# Edits to a minibinder against ribonuclease VapC

The target is ribonuclease VapC from the PVC group.

Target sequence: MTWLLDVNALIAALVAAHEHHERVAAWLAALPASDRLATCSITELGFVRVLNQAPHLRVPVPDSVRLLSRFRSNRRRVVVQLHDDCGATDLPRWVKSAKHVTDGHLAGLAARHDARLATLDGGIPGGLVIP

Starting binder: MSEKEELERLVKRMRSTLVDLFLAQIDLQFNEDNEELRKAVEKAAREHYKAYKKVLEKLDAMN

Predicted starting complex, target first:
Amino acid sequence: MTWLLDVNALIAALVAAHEHHERVAAWLAALPASDRLATCSITELGFVRVLNQAPHLRVPVPDSVRLLSRFRSNRRRVVVQLHDDCGATDLPRWVKSAKHVTDGHLAGLAARHDARLATLDGGIPGGLVIP
Amino acid sequence: MSEKEELERLVKRMRSTLVDLFLAQIDLQFNEDNEELRKAVEKAAREHYKAYKKVLEKLDAMN
């Protein structure tokens, strides 16, 4: 399986200070060795923006890019970047509110790449809530 | 150097050591049994804690 991490799951995975880090790290460790992880432009840019803007982190943009590069080039787990050529007209029909727009987009993108969205939030059709 | 400028320097150092710690933790996360990487995380954590303590000491001194 290929797992697209949403922005919050990606942050939790790479930032040990995140309140859900241990939860996500344990899930990653339990994944079959053949499973892949995925990012996309939205999740990578979201990661960089949140780490810079979060008052307790304030990570400079170049340093957040270094963290993503280290994650993507690790020697144990294949990490792929999913190409995203989808727009608002491709949003899944279940997306009815502004708060679900990004999650719905990411779930649809994952499905188009034979991947699945891994998330910390419930209520996303086709997503796995990381236990 | 003003007290504000010194605090900014200490905060910048604290953030730099935090990034080093995050990089070391990513490496260990994907190589959990690697003793060398575990030691690198421990070293990075000590360096970050020292930098963090210097920021706290400076803040206390400014009050």
């Amino acid at each position: 399986m290929t797992w697209l991490l949403d922005v919050n799951a990606l942050i939790a995975a790479l930032v040990a200070a995140h309140e859900h880090h241990e939860r996500v790290a344990a899930w990653l460790a339990a994944l079959p060795a053949s499973d892949r992880l995925a990012t996309c432009s939205i999740t990578e840019l979201g990661f960089v923006r949140v780490l810079n803007q979060a008052p307790h982190l304030r990570v400079p943009v170049p340093d957040s890019v270094r963290l993503l590069s280290r994650f993507r080039s690790n020697r144990r787990r294949v990490v792929v970047q999913l190409h995203d050529d989808c727009g608002a007209t491709d949003l899944p029909r279940w997306v009815k509110s502004a708060k679900h727009v990004t999650d719905g987009h990411l779930a649809g993108l994952a499905a188009r790449h034979d991947a699945r969205l891994a998330t910390l939030d419930g209520g996303i059709p086709g997503g796995l809530v990381i236990p | 150097m003003s007290e504000k400028e010194e605090l900014e320097r200490l905060v910048k150092r604290m953030r730099s050591t935090l990034v080093d710690l995050f990089l070391a933790q990513i490496d260990l996360q994907f190589n959990e049994d690697n003793e060398e990487l575990r030691k690198a995380v421990e070293k990075a954590a000590r360096e970050h804690y020292k930098a963090y303590k210097k920021v706290l000491e400076k803040l206390d001194a400014m009050n």

All structures and binding effects described here are computed predictions, not measurements.

## 1. F30L

F30L is predicted to be deleterious. In the starting design, loop residue F30 lies against target F71, N74, R76 and R77. With leucine, the binder cannot be placed reliably, suggesting that this patch needs a broader side chain.

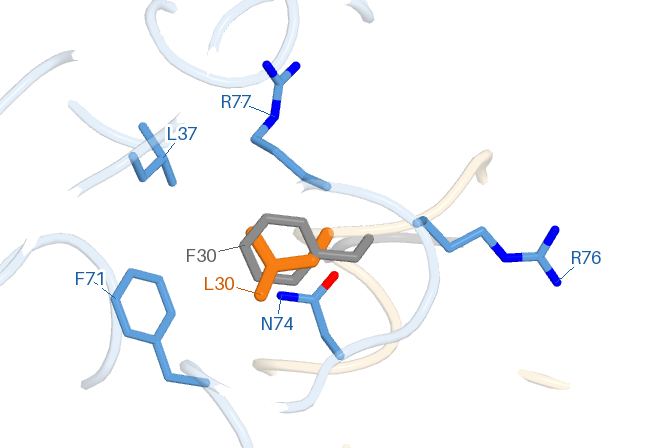
F30L beside target L37, F71, N74, R76 and R77, with the old side chain gray, the new one orange and target residues blue. Only one of the repeated predictions is pictured each time, with dashes for its possible hydrogen bonds; the text goes by what most predictions agree on, which may be fewer bonds.

## 2. N31D

N31D is expected to help greatly. In the binder's loop, N31 only grazes target R76, whereas the similarly sized but negative aspartate forms a salt bridge with it. Firmer engagement of this arginine probably explains the gain. The variant becomes the working design.

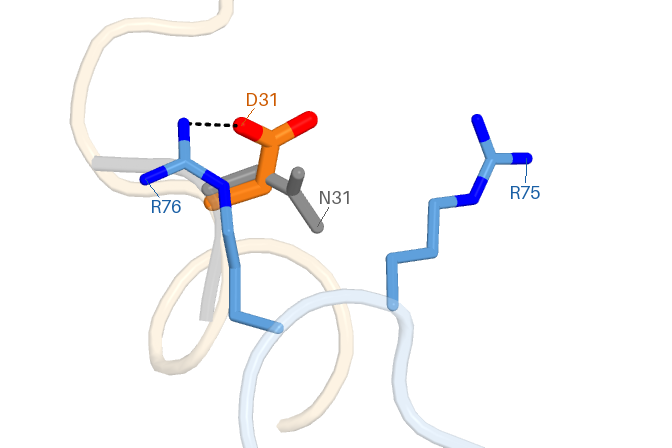
N31D with target R75 and R76.

## 3. F22M

F22M, in helix 1, is predicted to be beneficial and is carried forward. Methionine keeps the contacts with target V15 and L67 and exchanges L57 for V59, while binder D31 gains a salt bridge to target R75. A flexible chain may fit this hydrophobic patch well in the current pose.

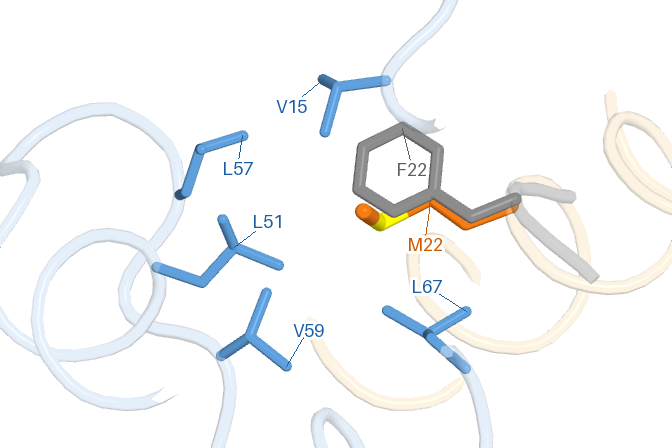
F22M among target V15, L51, L57, V59 and L67.

## 4. R15V/Q29L/F30Y

R15V/Q29L/F30Y is expected to hurt badly. In helix 1, valine at position 15 meets target P60 instead of R58, and L29 trades a hydrogen bond to the target A13 backbone for contact with target A25 and L28. Y30 retains the ring's contacts and adds a backbone hydrogen bond with target R76. Elsewhere, binder M22 loses target V15, and D31 loses its bridge to target R75. No single edit can be blamed.

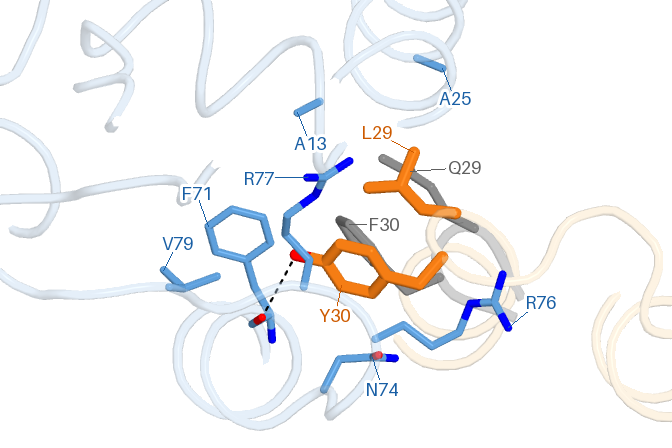
F30Y and Q29L with target A13, A25, F71, N74, R76 and R77.

## 5. Y49F/K54R

The predicted effect of Y49F/K54R is neutral, and the working design is unchanged. Neither helix 2 position makes lasting contact with the target in this pose, before or after these conservative edits.

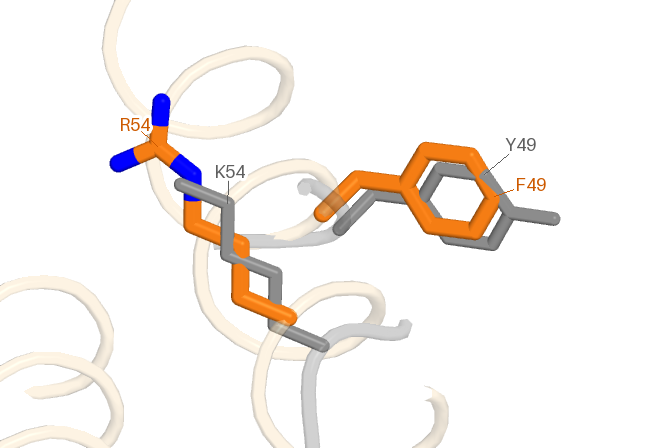
Y49F and K54R, with no target residue near enough to draw.

## 6. M22F/Q29L/N34Q

M22F/Q29L/N34Q is predicted to be beneficial and becomes the working design. The restored F22 rests on target V15, A16 and L67. L29 gives up the hydrogen bond to target A13 for a hydrophobic patch of target A25, L28 and F71, and loop residue 34 loses its faint contact with target R75.

The pose also shifts: binder R15 now hydrogen-bonds to the target R58 backbone, and binder D20 forms a salt bridge with target R66. The gain belongs to the combination, so it does not show that phenylalanine outperforms methionine.

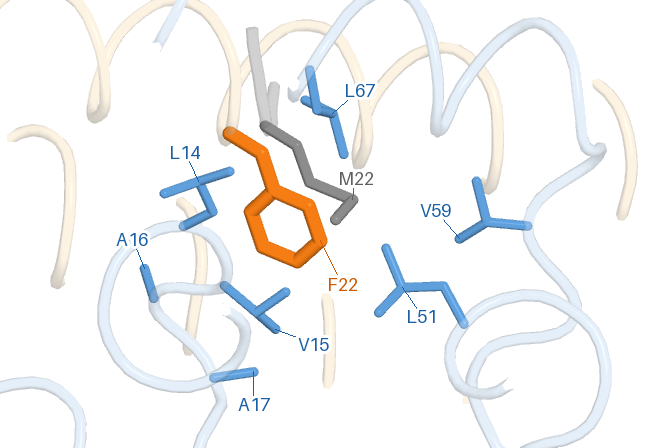
M22F with target L14, V15, A16, A17 and L67.

## 7. F30W/E42F

F30W/E42F is predicted to be neutral and is not kept. Tryptophan covers the same patch as F30, which now includes target L28 and L37, and adds R76. In helix 2, F42 removes a like-charge pairing with target E22 but forfeits a hydrogen bond to target H21. Gains and losses may cancel.

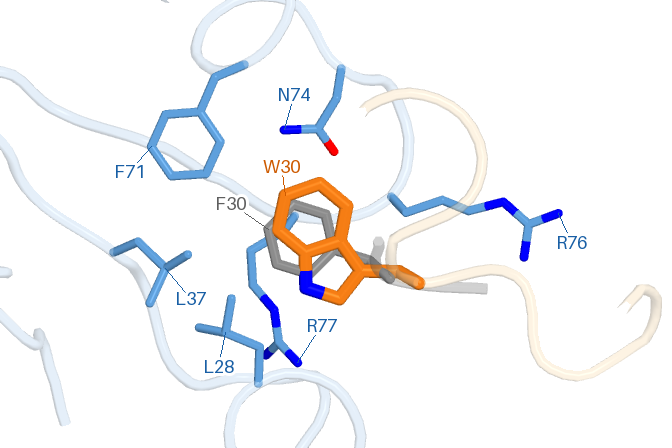
F30W against target L28, L37, F71, N74, R76 and R77.

## 8. D27Y/F30W

D27Y/F30W is expected to hurt. In helix 1, D27 forms a salt bridge with target R70, which the uncharged tyrosine merely brushes. W30 keeps the ring's contacts and hydrogen-bonds to target N74. Since tryptophan appears tolerated in variant 7, the lost bridge is the likelier cause.

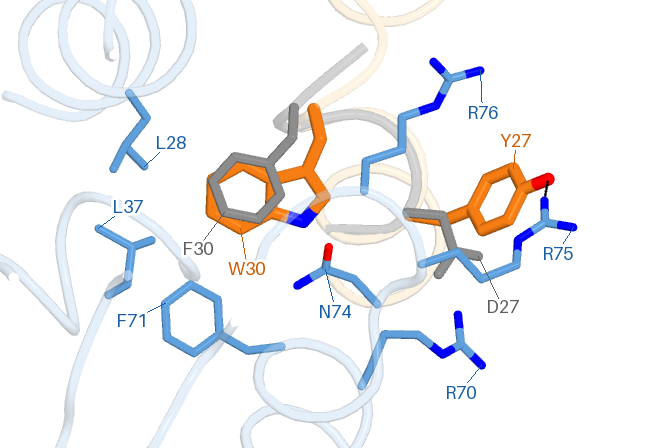
F30W and D27Y with target L28, L37, R70, F71 and N74.

## 9. Q25A/Y52F

The prediction for Q25A/Y52F is beneficial, and both edits join the working design. Q25 in helix 1 loses its hydrogen bond to the target A13 backbone and its contact with target H21. Y52 in helix 2 loses a hydrogen bond to the target L57 backbone, which binder R15 now engages instead. Both new side chains make little contact. Trimming them may let the binder settle better, but the contacts do not clearly explain the gain.

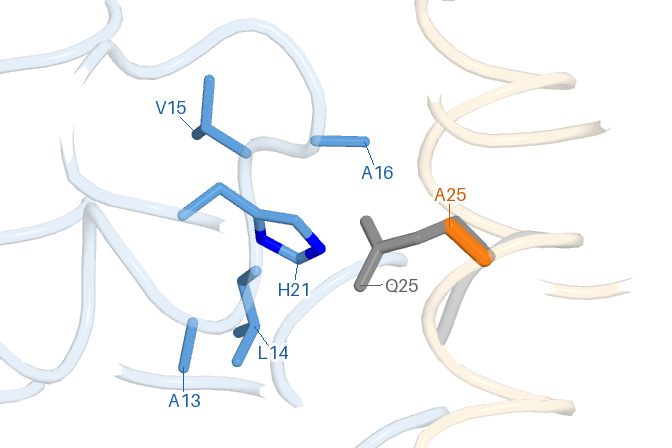
Q25A near target A13, L14, V15, A16 and H21.

## 10. L56W

L56W is predicted to be strongly deleterious. L56, in helix 2, sits against target H56 and R58, but tryptophan finds no stable contact. Binder R15 also loses both hydrogen bonds to the target backbone, leaving its positive charge near target R58. The bulky ring probably cannot fit without displacing this target loop.

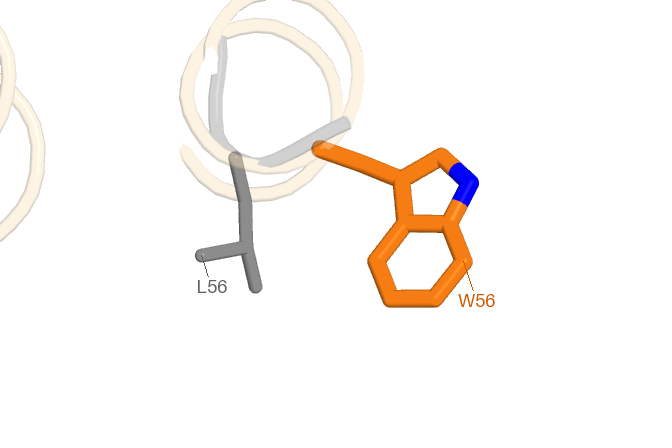
L56W, with the old binder overlaid on the new pose and no target residue near enough to draw.

## 11. A25Q/L56I

A25Q/L56I is expected to hurt severely. The restored Q25 contacts target A16, while I56 loses target H56 and R58, and binder R15 again loses its backbone hydrogen bonds. The resemblance to variant 10 suggests that position 56 needs leucine's shape as well as its hydrophobicity, although A25Q may contribute.

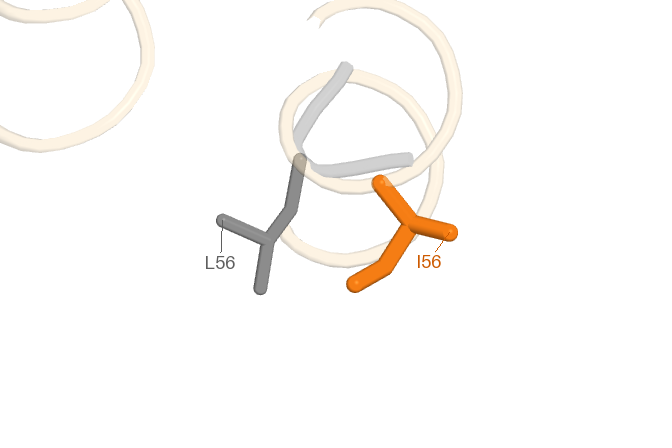
L56I, with the old binder superimposed on the new pose and no target residue within drawing range.

## 12. R15P/F30L

For R15P/F30L, the predicted effect is strongly deleterious, and no reliable complex emerges. Proline cannot make arginine's hydrogen bonds to the target L57 and R58 backbone, and it tends to disrupt helices. F30L alone unsettles the complex in variant 1, so either edit could be responsible.

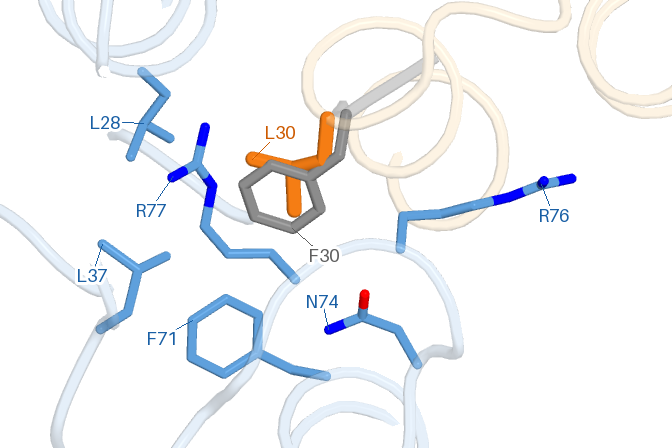
F30L with target L28, L37, F71, N74, R76 and R77.

## 13. Y49E

Y49E is expected to hurt considerably. Unlike in variant 5, Y49 now lies against target A17, H56 and L57. Glutamate holds none of these contacts, and binder R15 loses its hydrogen bond to target L57. A charged side chain seems a poor substitute for a ring on this largely nonpolar surface.

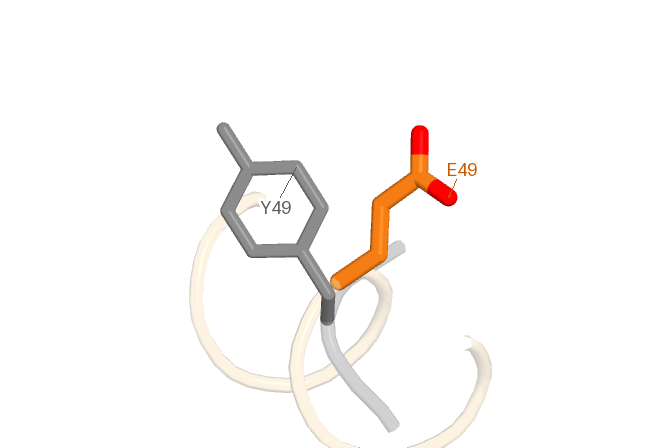
Y49E, with the old binder laid over the new pose and no target residue close enough to show.

## 14. L29M

L29M is predicted to be neutral, so leucine stays. Methionine keeps target F71 but loses target A25 and L28, and binder F30 also loses target L28. The position apparently tolerates a different hydrophobic shape.

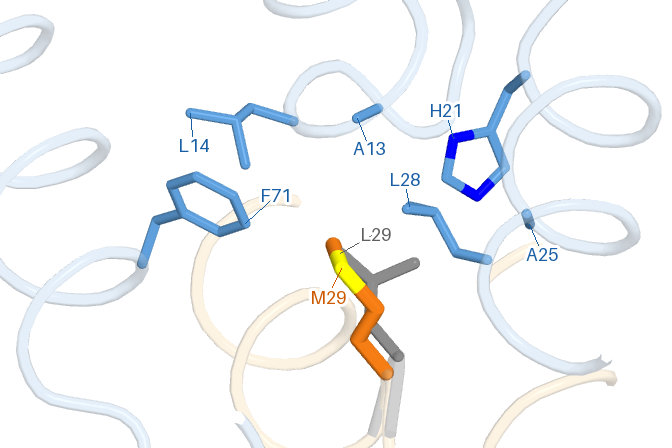
L29M with target A13, A25, L28 and F71.

## 15. E57R

E57R is expected neither to help nor to hurt, and is not adopted. Binder E57, in helix 2, touches and hydrogen-bonds to target H56, whereas arginine makes no persistent contact. That bond probably contributes little.

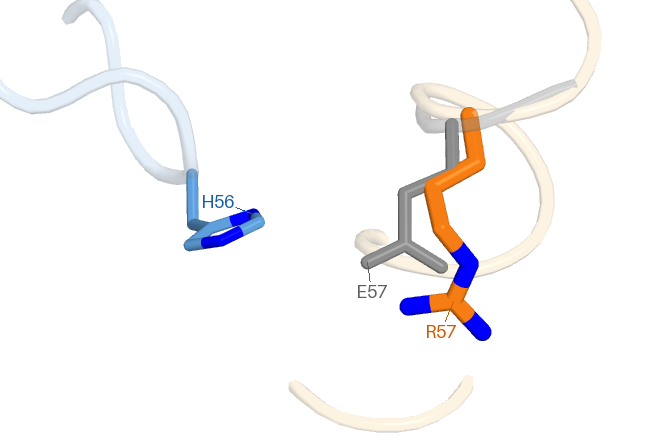
E57R beside target H56.

## 16. V19F/L23W

V19F/L23W is predicted to be deleterious. In helix 1, F19 extends valine's contact with target D63 to R66 and L67, and W23 meets the same target R66, L67 and R70 as leucine. The contacts do not explain the loss, though two large rings one turn apart may crowd the target helix.

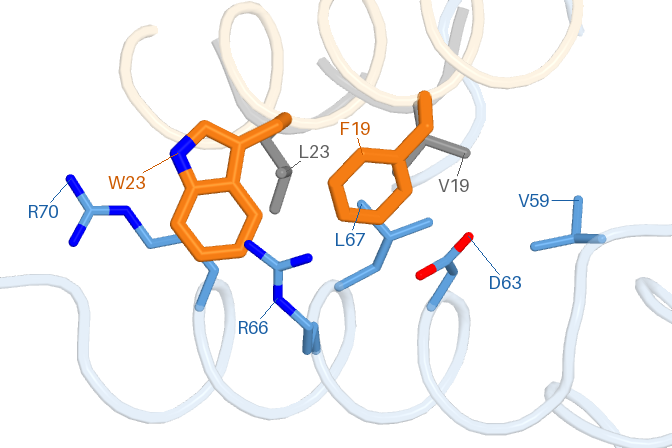
L23W and V19F with target V59, D63, R66, L67 and R70.

## 17. R15Y/L56E

R15Y/L56E is expected to hurt. Y15 exchanges arginine's backbone hydrogen bonds for contact with target L57 and P60 and a hydrogen bond to target D63. E56 loses target H56 and R58, despite a charge that complements arginine. Binder Y49 and K53 gain hydrogen bonds to the target H56 backbone, but these apparently do not compensate.

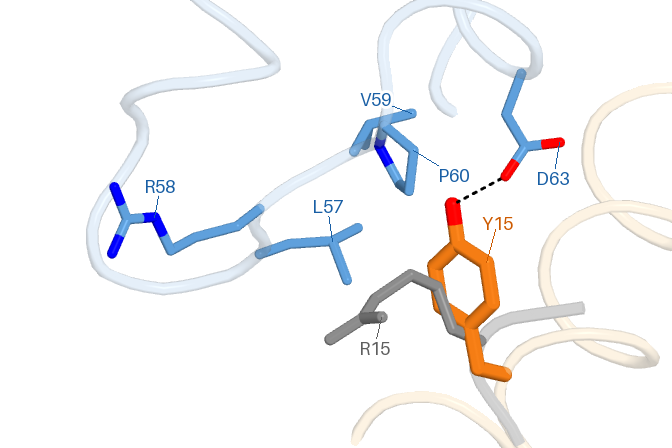
R15Y with target L57, R58, V59, P60 and D63.

## 18. F30M/D31N

F30M/D31N is predicted to be highly deleterious. Methionine retains only target F71 and N74 from the ring's broad patch, and N31 replaces the salt bridge to target R76 with a backbone hydrogen bond. Both edits plausibly contribute, in line with variants 1 and 2.

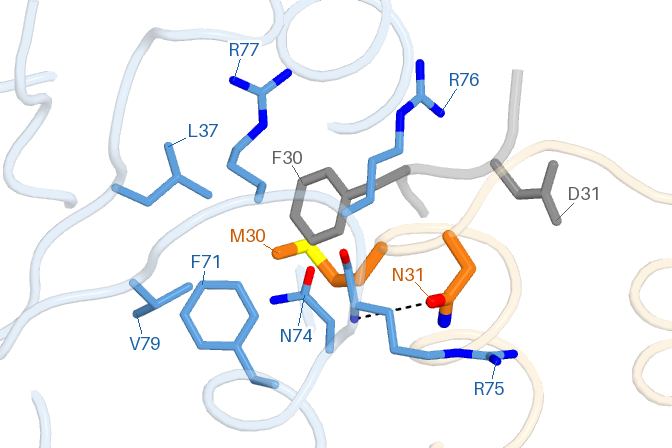
F30M and D31N with target L37, F71, N74, R76 and R77.

## 19. D31Y

The predicted effect of D31Y is neutral, and aspartate stays. Tyrosine loses the salt bridge but still lies against target R76. Aromatic rings pair well with arginine, so close contact may substitute for charge here.

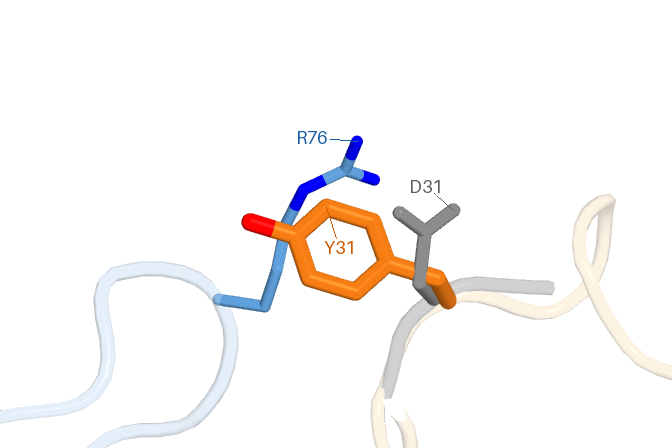
D31Y beside target R76.

## Final design and what the target favors

The best design is variant 9, which carries Q25A/Q29L/N31D/N34Q/Y52F. It is predicted to bind far better than the starting design, with a confidently modelled interface.

Final binder: MSEKEELERLVKRMRSTLVDLFLAAIDLLFDEDQEELRKAVEKAAREHYKAFKKVLEKLDAMN

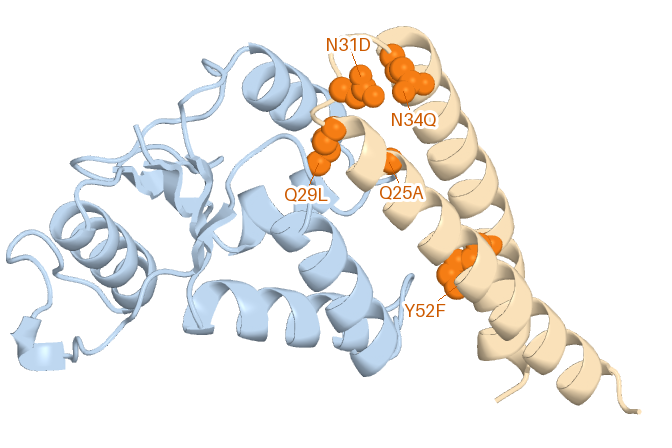
The final complex, with the target pale blue, the binder pale orange and side chains that differ from the start as orange spheres.

The predictions favor a hydrophobic face on helix 1, with binder F22, L23, I26 and L29 covering target L14, V15, L28, L67 and F71. Methionine also serves at 22 or 29 in the poses tested. Position 30 appears to need an aromatic ring, with phenylalanine best supported.

Around this core, acidic binder residues meet target arginines: D20 with R66, D27 with R70, D31 with R76 and D60 with R58. The evidence is strongest at 31, where aspartate clearly outperforms asparagine and tyrosine does about as well as aspartate.

At the target loop from H56 to R58, the predictions favor binder R15 for backbone hydrogen bonds, a ring at 49 and leucine at 56. They disfavor leucine or methionine at 30, glutamate at 49, the tested replacements at 15, 27 and 56, and paired large rings at 19 and 23, although several of these were tried only in combination.